Mutating a nanobody against a RelE/ParE family toxin

Target, a bacterial type II toxin-antitoxin system toxin of the RelE/ParE family: MSYSLRIKGSAVKALRRIPKTDRVRLIEAIDRLAAEPAAGGVLKGEFQGLRRLRVGSYRIIYEVDQGELTILVVRIGHRKDVYR

Starting nanobody (VHH): QVQLQESGGGLVQAGGSLRLSCAASERTLGDYDVGWFRQGPGKEREFAAAISSIRDRTYYADSVKGRFTISRDNDKNTVYLQMNSLKPDDTAVYYCAADPDYRNGGYYSEGRYDYWGQGTQVTVSS

Backbone model:
């Protein structure tokens, strides 16, 4: 099964502000989610239903829609800021 | 609300070249997936080309592949459509469209684009 990828506009903006070296690694990690949707750990509480993928000091917050076969990246940011 | 403005349309002889520009009211058009669509006389609007917000990947309709080049200049906050080897069949109103979300497919679908320009006329004479 192959998942399609969608990145919310606010996360696209955040990604664009990240230094190029880190941005490239984040994009590669996001691309791999299509093949490994469960690569990120599950989140609880306020973020229940979402997953987190760690890339260095950054986090990619996303959800997996198994019905639509879609990965939706909702937040990208430094670990200090992304959960706010 | 993002407002898109196309420019660069006009009259050109067959075999000639023309470059269309798409500018946005927001300074960061580079955050958007951008597509060009066209509607010829008596025809339905059709996809021509697109460029993604991520990695600047480009996509083309078969009818324009090899002749049209879409590009992005983030310093100028502008997306261009370079049209070479123009044919009378390229005569159309050309529309710029933008989607704030990145998607890894469906670039040809009008429905995914939230924002549209008013269009610019391109006329290719024999």
């Amino acid at each position: 099964m192959s998942y399609s990828l969608r990145i919310k506009g606010s996360a696209v903006k955040a990604l664009r502000r990240i230094p190029k070296t880190d941005r490239v690694r984040l994009i590669e990690a996001i691309d791999r989610l299509a093949a490994e949707p469960a690569a990120g750990g599950v989140l609880k509480g306020e973020f229940q239903g979402l997953r987190r993928l760690r890339v260095g000091s950054y986090r990619i917050i996303y959800e997996v829609d198994q019905g639509e076969l879609t990965i939706l990246v909702v937040r990208i940011g430094h670990r200090k800021d992304v959960y706010r | 609300q993002v407002q898109l403005q196309e420019s660069g349309g006009g009259l050109v002889q067959a075999g000639g070249s023309l470059r269309l520009s798409c500018a946005a009211s927001e300074r960061t058009l580079g955050d958007y997936d951008v597509g060009w669509f066209r509607q010829g006389p008596g025809k339905e609007r059709e996809f021509a080309a697109a460029i993604s917000s991520i990695r600047d990947r480009t996509y083309y309709a078969d009818s324009v592949k090899g002749r049209f080049t879409i590009s992005r200049d983030n310093d100028k906050n502008t997306v261009y459509l370079q049209m070479n080897s123009l044919k009378p069949d390229d005569t159309a109103v050309y529309y710029c469209a933008a989607d704030p979300d990145y998607r890894n497919g469906g670039y040809y679908s009008e429905g995914r684009y939230d924002y549209w320009g008013q269009g610019t006329q391109v006329t290719v004479s024999s």

The site comprised a target strand from Ser4 to Ile7, the loop residue Lys8, and a helical surface including Gly9, Val12, Lys13, Leu15, Arg16, Ile27 and Asp31. The binder's CDR3 lay along the strand, while CDR1 and CDR2 met the helices. Numbering is sequential along each chain and follows no antibody scheme.

However plausible they seem, all structures and binding effects here were computed, not measured. Each mutant was built on the best design so far, the incumbent, and compared with it. Mutated positions always belong to the binder.

With histidine in place of Tyr102 and methionine in place of Arg103, both in CDR3, predicted binding deteriorated sharply. Tyr102 had rested against target Ile7 and formed a backbone hydrogen bond with it, while Arg103 lay against target Arg6. The mutant had no reliable pose, so removing that clash of positive charges brought no visible benefit.

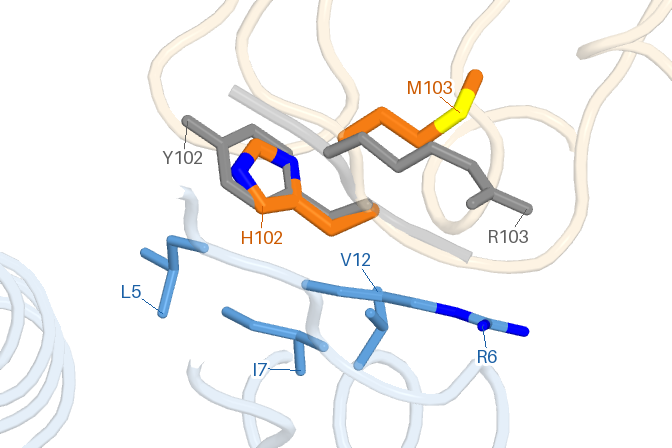
His102 and Met103 overlaid on the earlier pose near target Arg6 and Ile7, with old side chains gray, new ones orange and target residues blue. In every panel, a dashed line is a polar contact in that particular model; a bond that most other predictions lack is treated as absent in the text.

Serine in place of Pro100 and glutamate in place of Asp101 sent predicted affinity far down. Pro100 had only grazed the target, but Asp101 had formed salt bridges with target Arg6 and Lys8 and a hydrogen bond to the Gly9 backbone. The mutant could not be placed with confidence. Glutamate kept the charge, so its extra length or the loss of proline's rigidity may have been responsible.

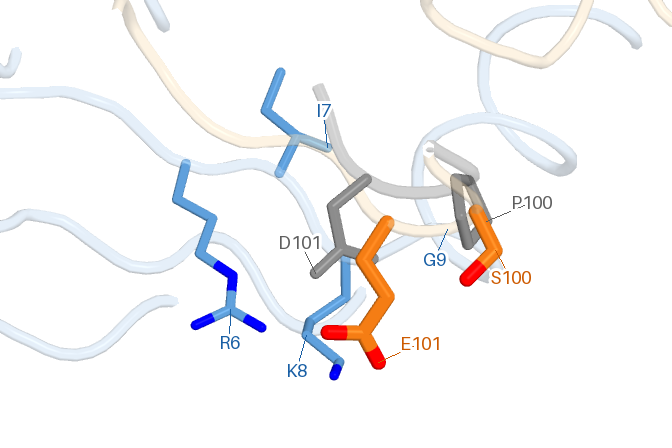
Ser100 and Glu101 overlaid on the earlier pose near target Arg6, Lys8 and Gly9.

Aspartate in place of Ser53 in CDR2, with tyrosine in place of Asn104 in CDR3, appeared highly detrimental to modelled binding. Ser53 had been marginal to the interface, whereas Asn104 had packed against target Leu5 and hydrogen-bonded to its backbone. No dependable pose emerged, perhaps because a bulky ring could not reproduce the small amide's fit against the strand.

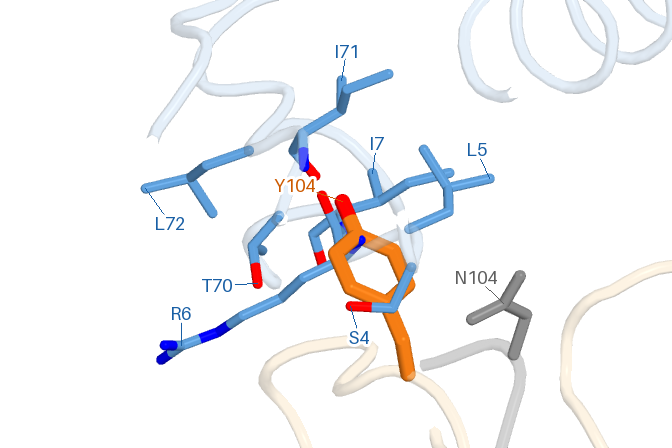
Tyr104 overlaid on the earlier pose near target Ser4, Leu5 and Arg6.

With arginine in place of Pro100 and tyrosine in place of Arg103, predicted binding suffered badly. The proline's light touch on target Gly9 and Val12 and the original arginine's contact with target Arg6 gave way to an uncertain pose. Either mutation could have disturbed CDR3.

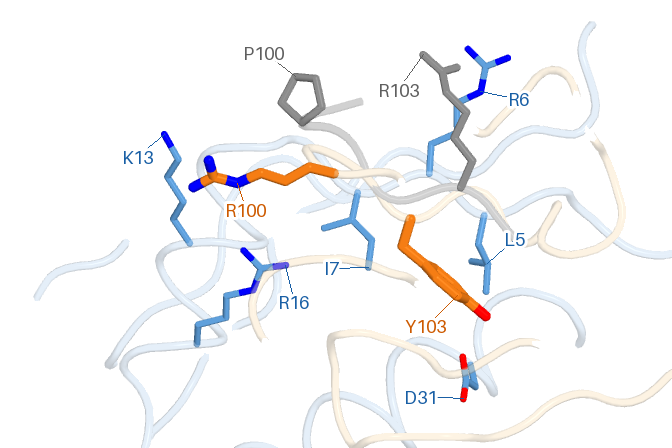
Arg100 and Tyr103 with target Arg6, Lys13 and Arg16.

Serine in place of Gly30 in CDR1 and tyrosine in place of Arg55 in CDR2 were predicted to leave the nanobody better able to bind. Gly30 had scarcely reached target Arg16, and Ser30 made a backbone hydrogen bond to it. Position 55 traded a salt bridge with target Asp31 for a hydrogen bond to it and packing against target Ile27. Tyrosine's ring and hydroxyl plausibly suited these neighbouring nonpolar and acidic residues, though neither mutation was tested alone. This mutant became the incumbent.

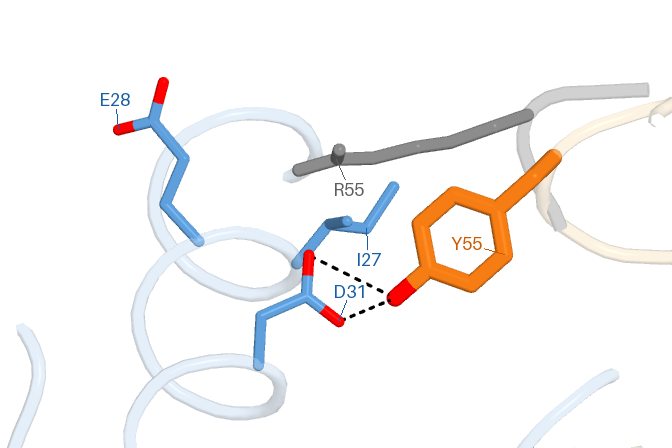
Tyr55 with target Ile27, Glu28 and Asp31.

For asparagine in place of Pro100 and tyrosine in place of Arg103, computed binding deteriorated greatly. The contacts of Pro100 and Arg103 again gave way to an unreliable pose. Tyr103 had now fared poorly with different partners, but each had also removed the proline, so the cause stayed ambiguous.

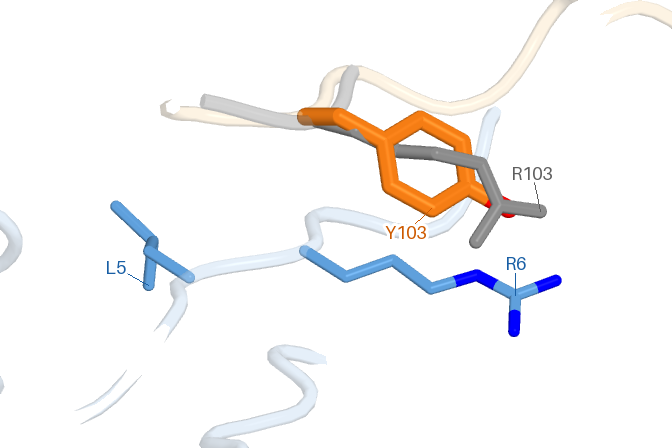
Tyr103 with target Leu5 and Arg6.

Arginine in place of Ser53 and aspartate in place of Ile54 lowered predicted affinity steeply. In the incumbent, Ser53 made a backbone hydrogen bond to target Arg16, and Ile54 nestled among target Ile7, Val12, Leu15 and Ile27. No convincing pose remained. Burying a carboxylate in that hydrophobic patch would be costly, and the new arginine may also have been repelled by Arg16.

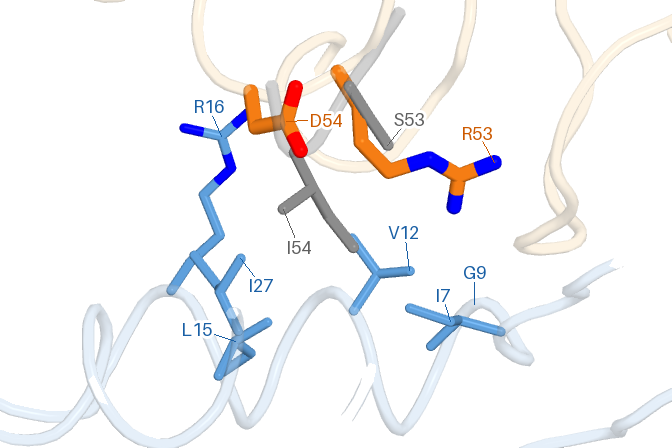
Arg53 and Asp54 overlaid on the earlier pose near target Val12, Leu15, Arg16 and Ile27.

Glycine in place of Ser52 and phenylalanine in place of Asn104 appeared severely detrimental to predicted binding. Ser52 had no lasting target contact, while Asn104 lay against target Ser4 and Leu5 and bonded to the Leu5 backbone. The pose became uncertain. Phenylalanine has no side-chain hydrogen-bonding group, though glycine might also have loosened CDR2.

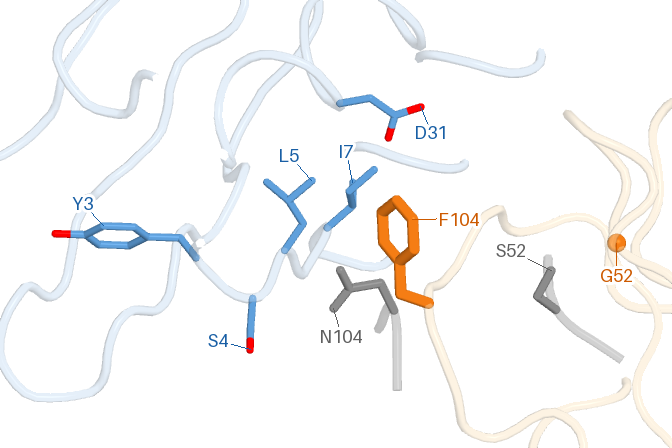
Gly52 and Phe104 with target Tyr3, Ser4 and Leu5.

With serine in place of the binder's Asp31, predicted binding was essentially unaffected. A salt bridge to target Arg16 was exchanged for faint contact with target Val12, Lys13 and Arg16. That bridge apparently contributed little on balance, as can happen when charges are also well solvated by water. The incumbent kept its aspartate.

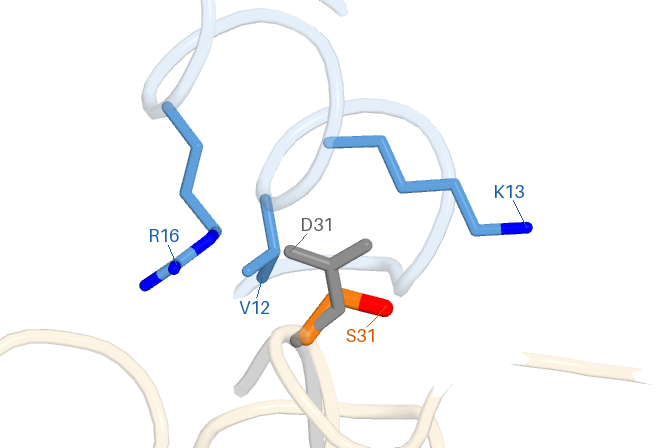
Ser31 with target Val12, Lys13 and Arg16.

Glycine in place of Ser30 and asparagine in place of Asp101 were expected to leave the nanobody far less able to bind. Ser30 had bonded to target Arg16, and Asp101 had bridged target Arg6 and Lys8; the mutant had no trustworthy pose. Since the starting design had docked with Gly30, the loss of charge at position 101 was the likelier cause.

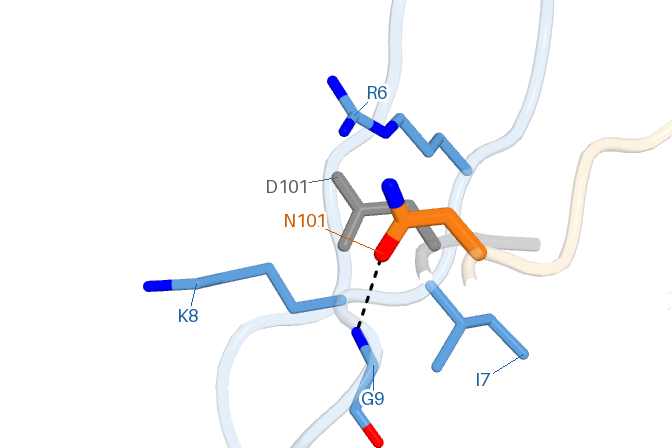
Asn101 with target Arg6, Lys8 and Gly9.

For arginine in place of the binder's Asp31 and methionine in place of Tyr55, modelled binding deteriorated drastically. The aspartate had paired with target Arg16, and the tyrosine had engaged target Ile27 and Asp31. The mutant found no settled pose. Serine had been tolerated at position 31, so a bulky positive group near target Lys13 and Arg16 was a more plausible problem than the missing bridge. Losing the tyrosine may have added to it.

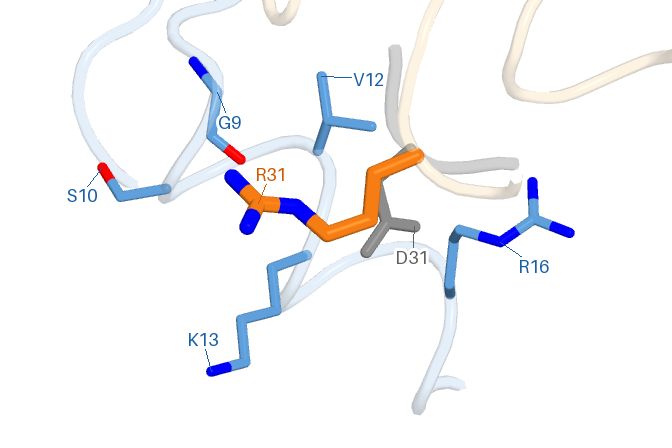
Arg31 with target Val12, Lys13 and Arg16.

Arginine in place of Gly105 in CDR3 raised predicted affinity. Glycine had made no consistent contact, whereas arginine packed against target Ser4, probably extending the interface along the strand. The gain came even though the salt bridge from Asp101 to target Lys8 was lost. This single mutation was carried forward in the new incumbent.

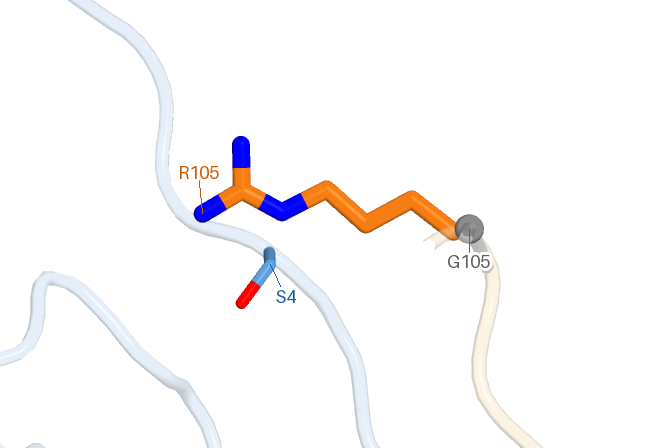
Arg105 with target Ser4.

Histidine in place of both Tyr102 and Arg103 appeared strongly detrimental to computed binding. His102 kept the packing and backbone bond with target Ile7 but lacked the tyrosine's contact with Leu5. His103 still lay against target Arg6, without the charge clash, and binder Asp31 gained contact with target Lys13. A smaller, more polar ring at 102 may have covered the nonpolar strand residues less well, but the contacts did not explain so large a drop.

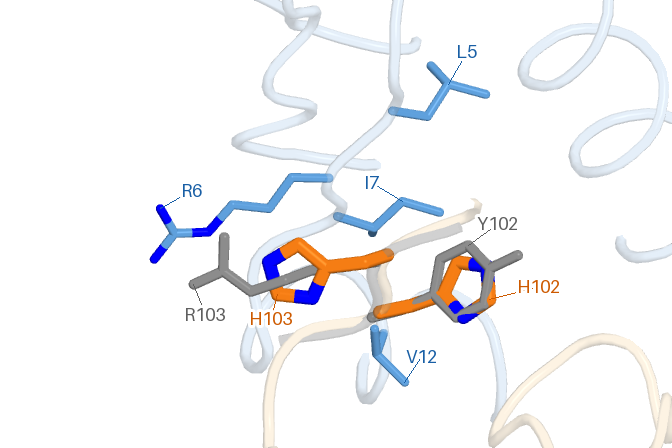
His102 and His103 with target Leu5, Arg6 and Ile7.

With glycine in place of Ser53 and phenylalanine in place of Asn104, predicted binding suffered heavily. Ser53 had bonded to target Arg16 and Asn104 to target Leu5, and the mutant could not be positioned reliably. An aromatic residue at 104 had again accompanied a large loss, which cast suspicion on it without isolating it.

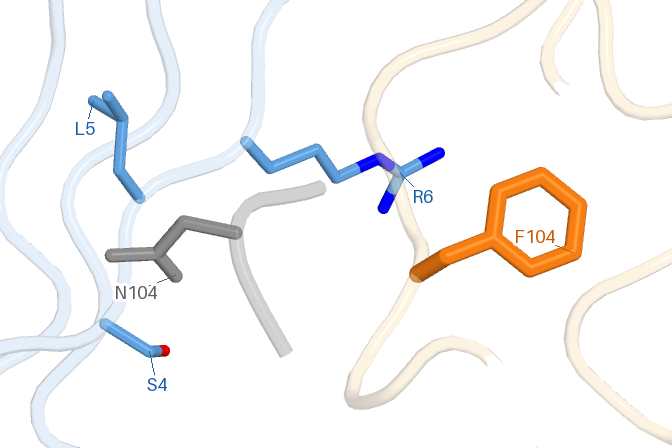
Phe104 overlaid on the earlier pose near target Ser4, Leu5 and Arg6.

Histidine in place of Arg103 and glycine in place of Asn104 were predicted to leave the nanobody much less able to bind. The original residues had lain along target Ser4, Leu5 and Arg6, but no secure pose survived. His103 had allowed a pose earlier, which pointed toward Gly104. Bulk alone could therefore not account for the results at 104, and the asparagine's amide probably mattered.

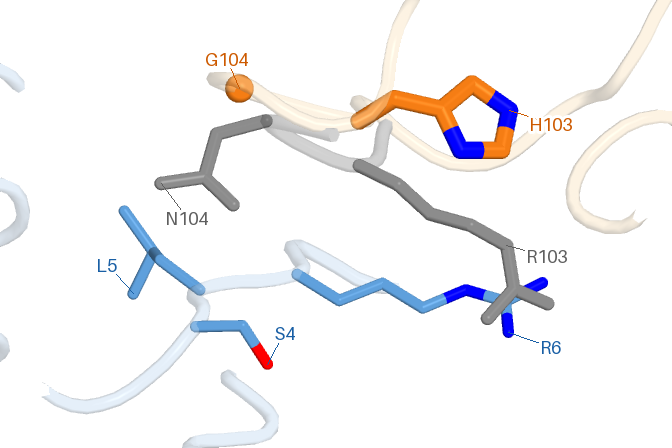
His103 and Gly104 with target Ser4, Leu5 and Arg6.

For valine in place of Arg27 and glutamate in place of Ser30, both in CDR1, predicted binding improved. Arg27 had sat close to the like-charged target Lys13, while Val27 made no persistent contact. Ser30 by then only brushed target Arg16, and Glu30 packed against it, though without a salt bridge. Binder Asp31 gained contact with target Lys13, and Asp101 recovered its bridge to target Lys8. A more negative CDR1 likely suited this basic helix, but the credit could not be divided. Both mutations entered the incumbent.

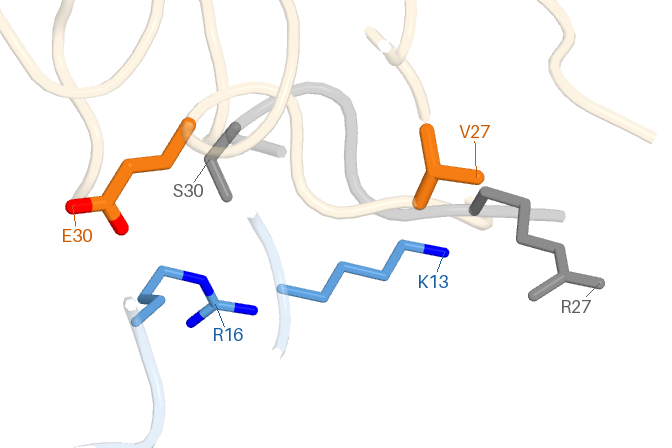
Val27 and Glu30 with target Lys13 and Arg16.

Glutamine in place of Asp101 and valine in place of Tyr102 brought predicted affinity down sharply. Asp101 had held target Arg6, Lys8 and Gly9, and Tyr102 had covered target Leu5 and Ile7. The mutant lacked a credible pose, plausibly because the charge and the ring were removed together.

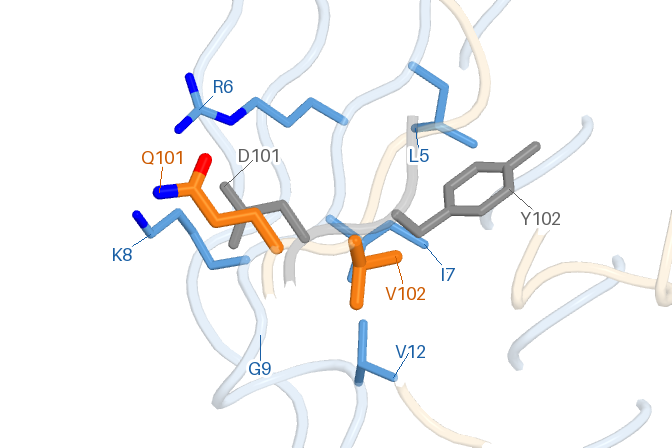
Gln101 and Val102 overlaid on the earlier pose near target Leu5, Arg6, Ile7 and Lys8.

Asparagine in place of Tyr55 and phenylalanine in place of Tyr102 appeared detrimental to predicted binding. Phe102 preserved the tyrosine's contacts with target Leu5 and Ile7, but Asn55 lost the packing on target Ile27, making it the likelier cause. Elsewhere, Glu30 and Ser53 gained backbone hydrogen bonds to target Arg16, binder Asp31 stopped packing against that residue, and Asp101 lost its bridge to target Lys8. The incumbent stood.

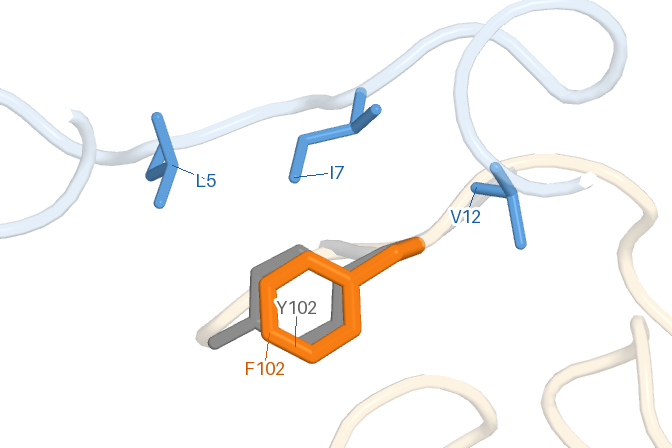
Phe102 with target Leu5, Ile7 and Val12.

The best design overall carried Val27, Glu30, Tyr55 and Arg105. It was predicted to bind far better than the start, with a confidently modelled interface in which Arg105 also hydrogen-bonded to target Ser2.

Final nanobody: QVQLQESGGGLVQAGGSLRLSCAASEVTLEDYDVGWFRQGPGKEREFAAAISSIYDRTYYADSVKGRFTISRDNDKNTVYLQMNSLKPDDTAVYYCAADPDYRNRGYYSEGRYDYWGQGTQVTVSS

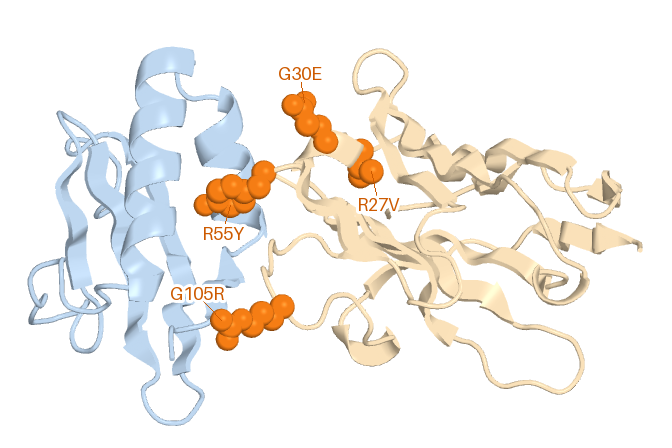
The final complex, with the target pale blue, the binder pale orange and side chains that differ from the start as orange spheres.

Against this target, the predictions favor a CDR3 that pairs backbone to backbone with the strand. That means a short acid at 101 for target Arg6 and Lys8, a large aromatic ring at 102 over target Leu5 and Ile7, and asparagine at 104 for the Leu5 backbone. Arginine at 105 extends the contact to target Ser4 and Ser2. Every mutant that altered positions 100 to 104 fared worse, including those that removed the charge clash at Arg103, although each carried a second mutation.

On the helices, the predictions favor a hydrophobic side chain at 54 for target Val12, Leu15 and Ile27, tyrosine at 55 against Ile27, and a neutral or acidic CDR1 facing target Lys13 and Arg16, with either aspartate or serine at 31. They argue against positive charge facing those basic residues, an acid in the hydrophobic patch, loss of the charge at 101, and aromatic residues or glycine at 104.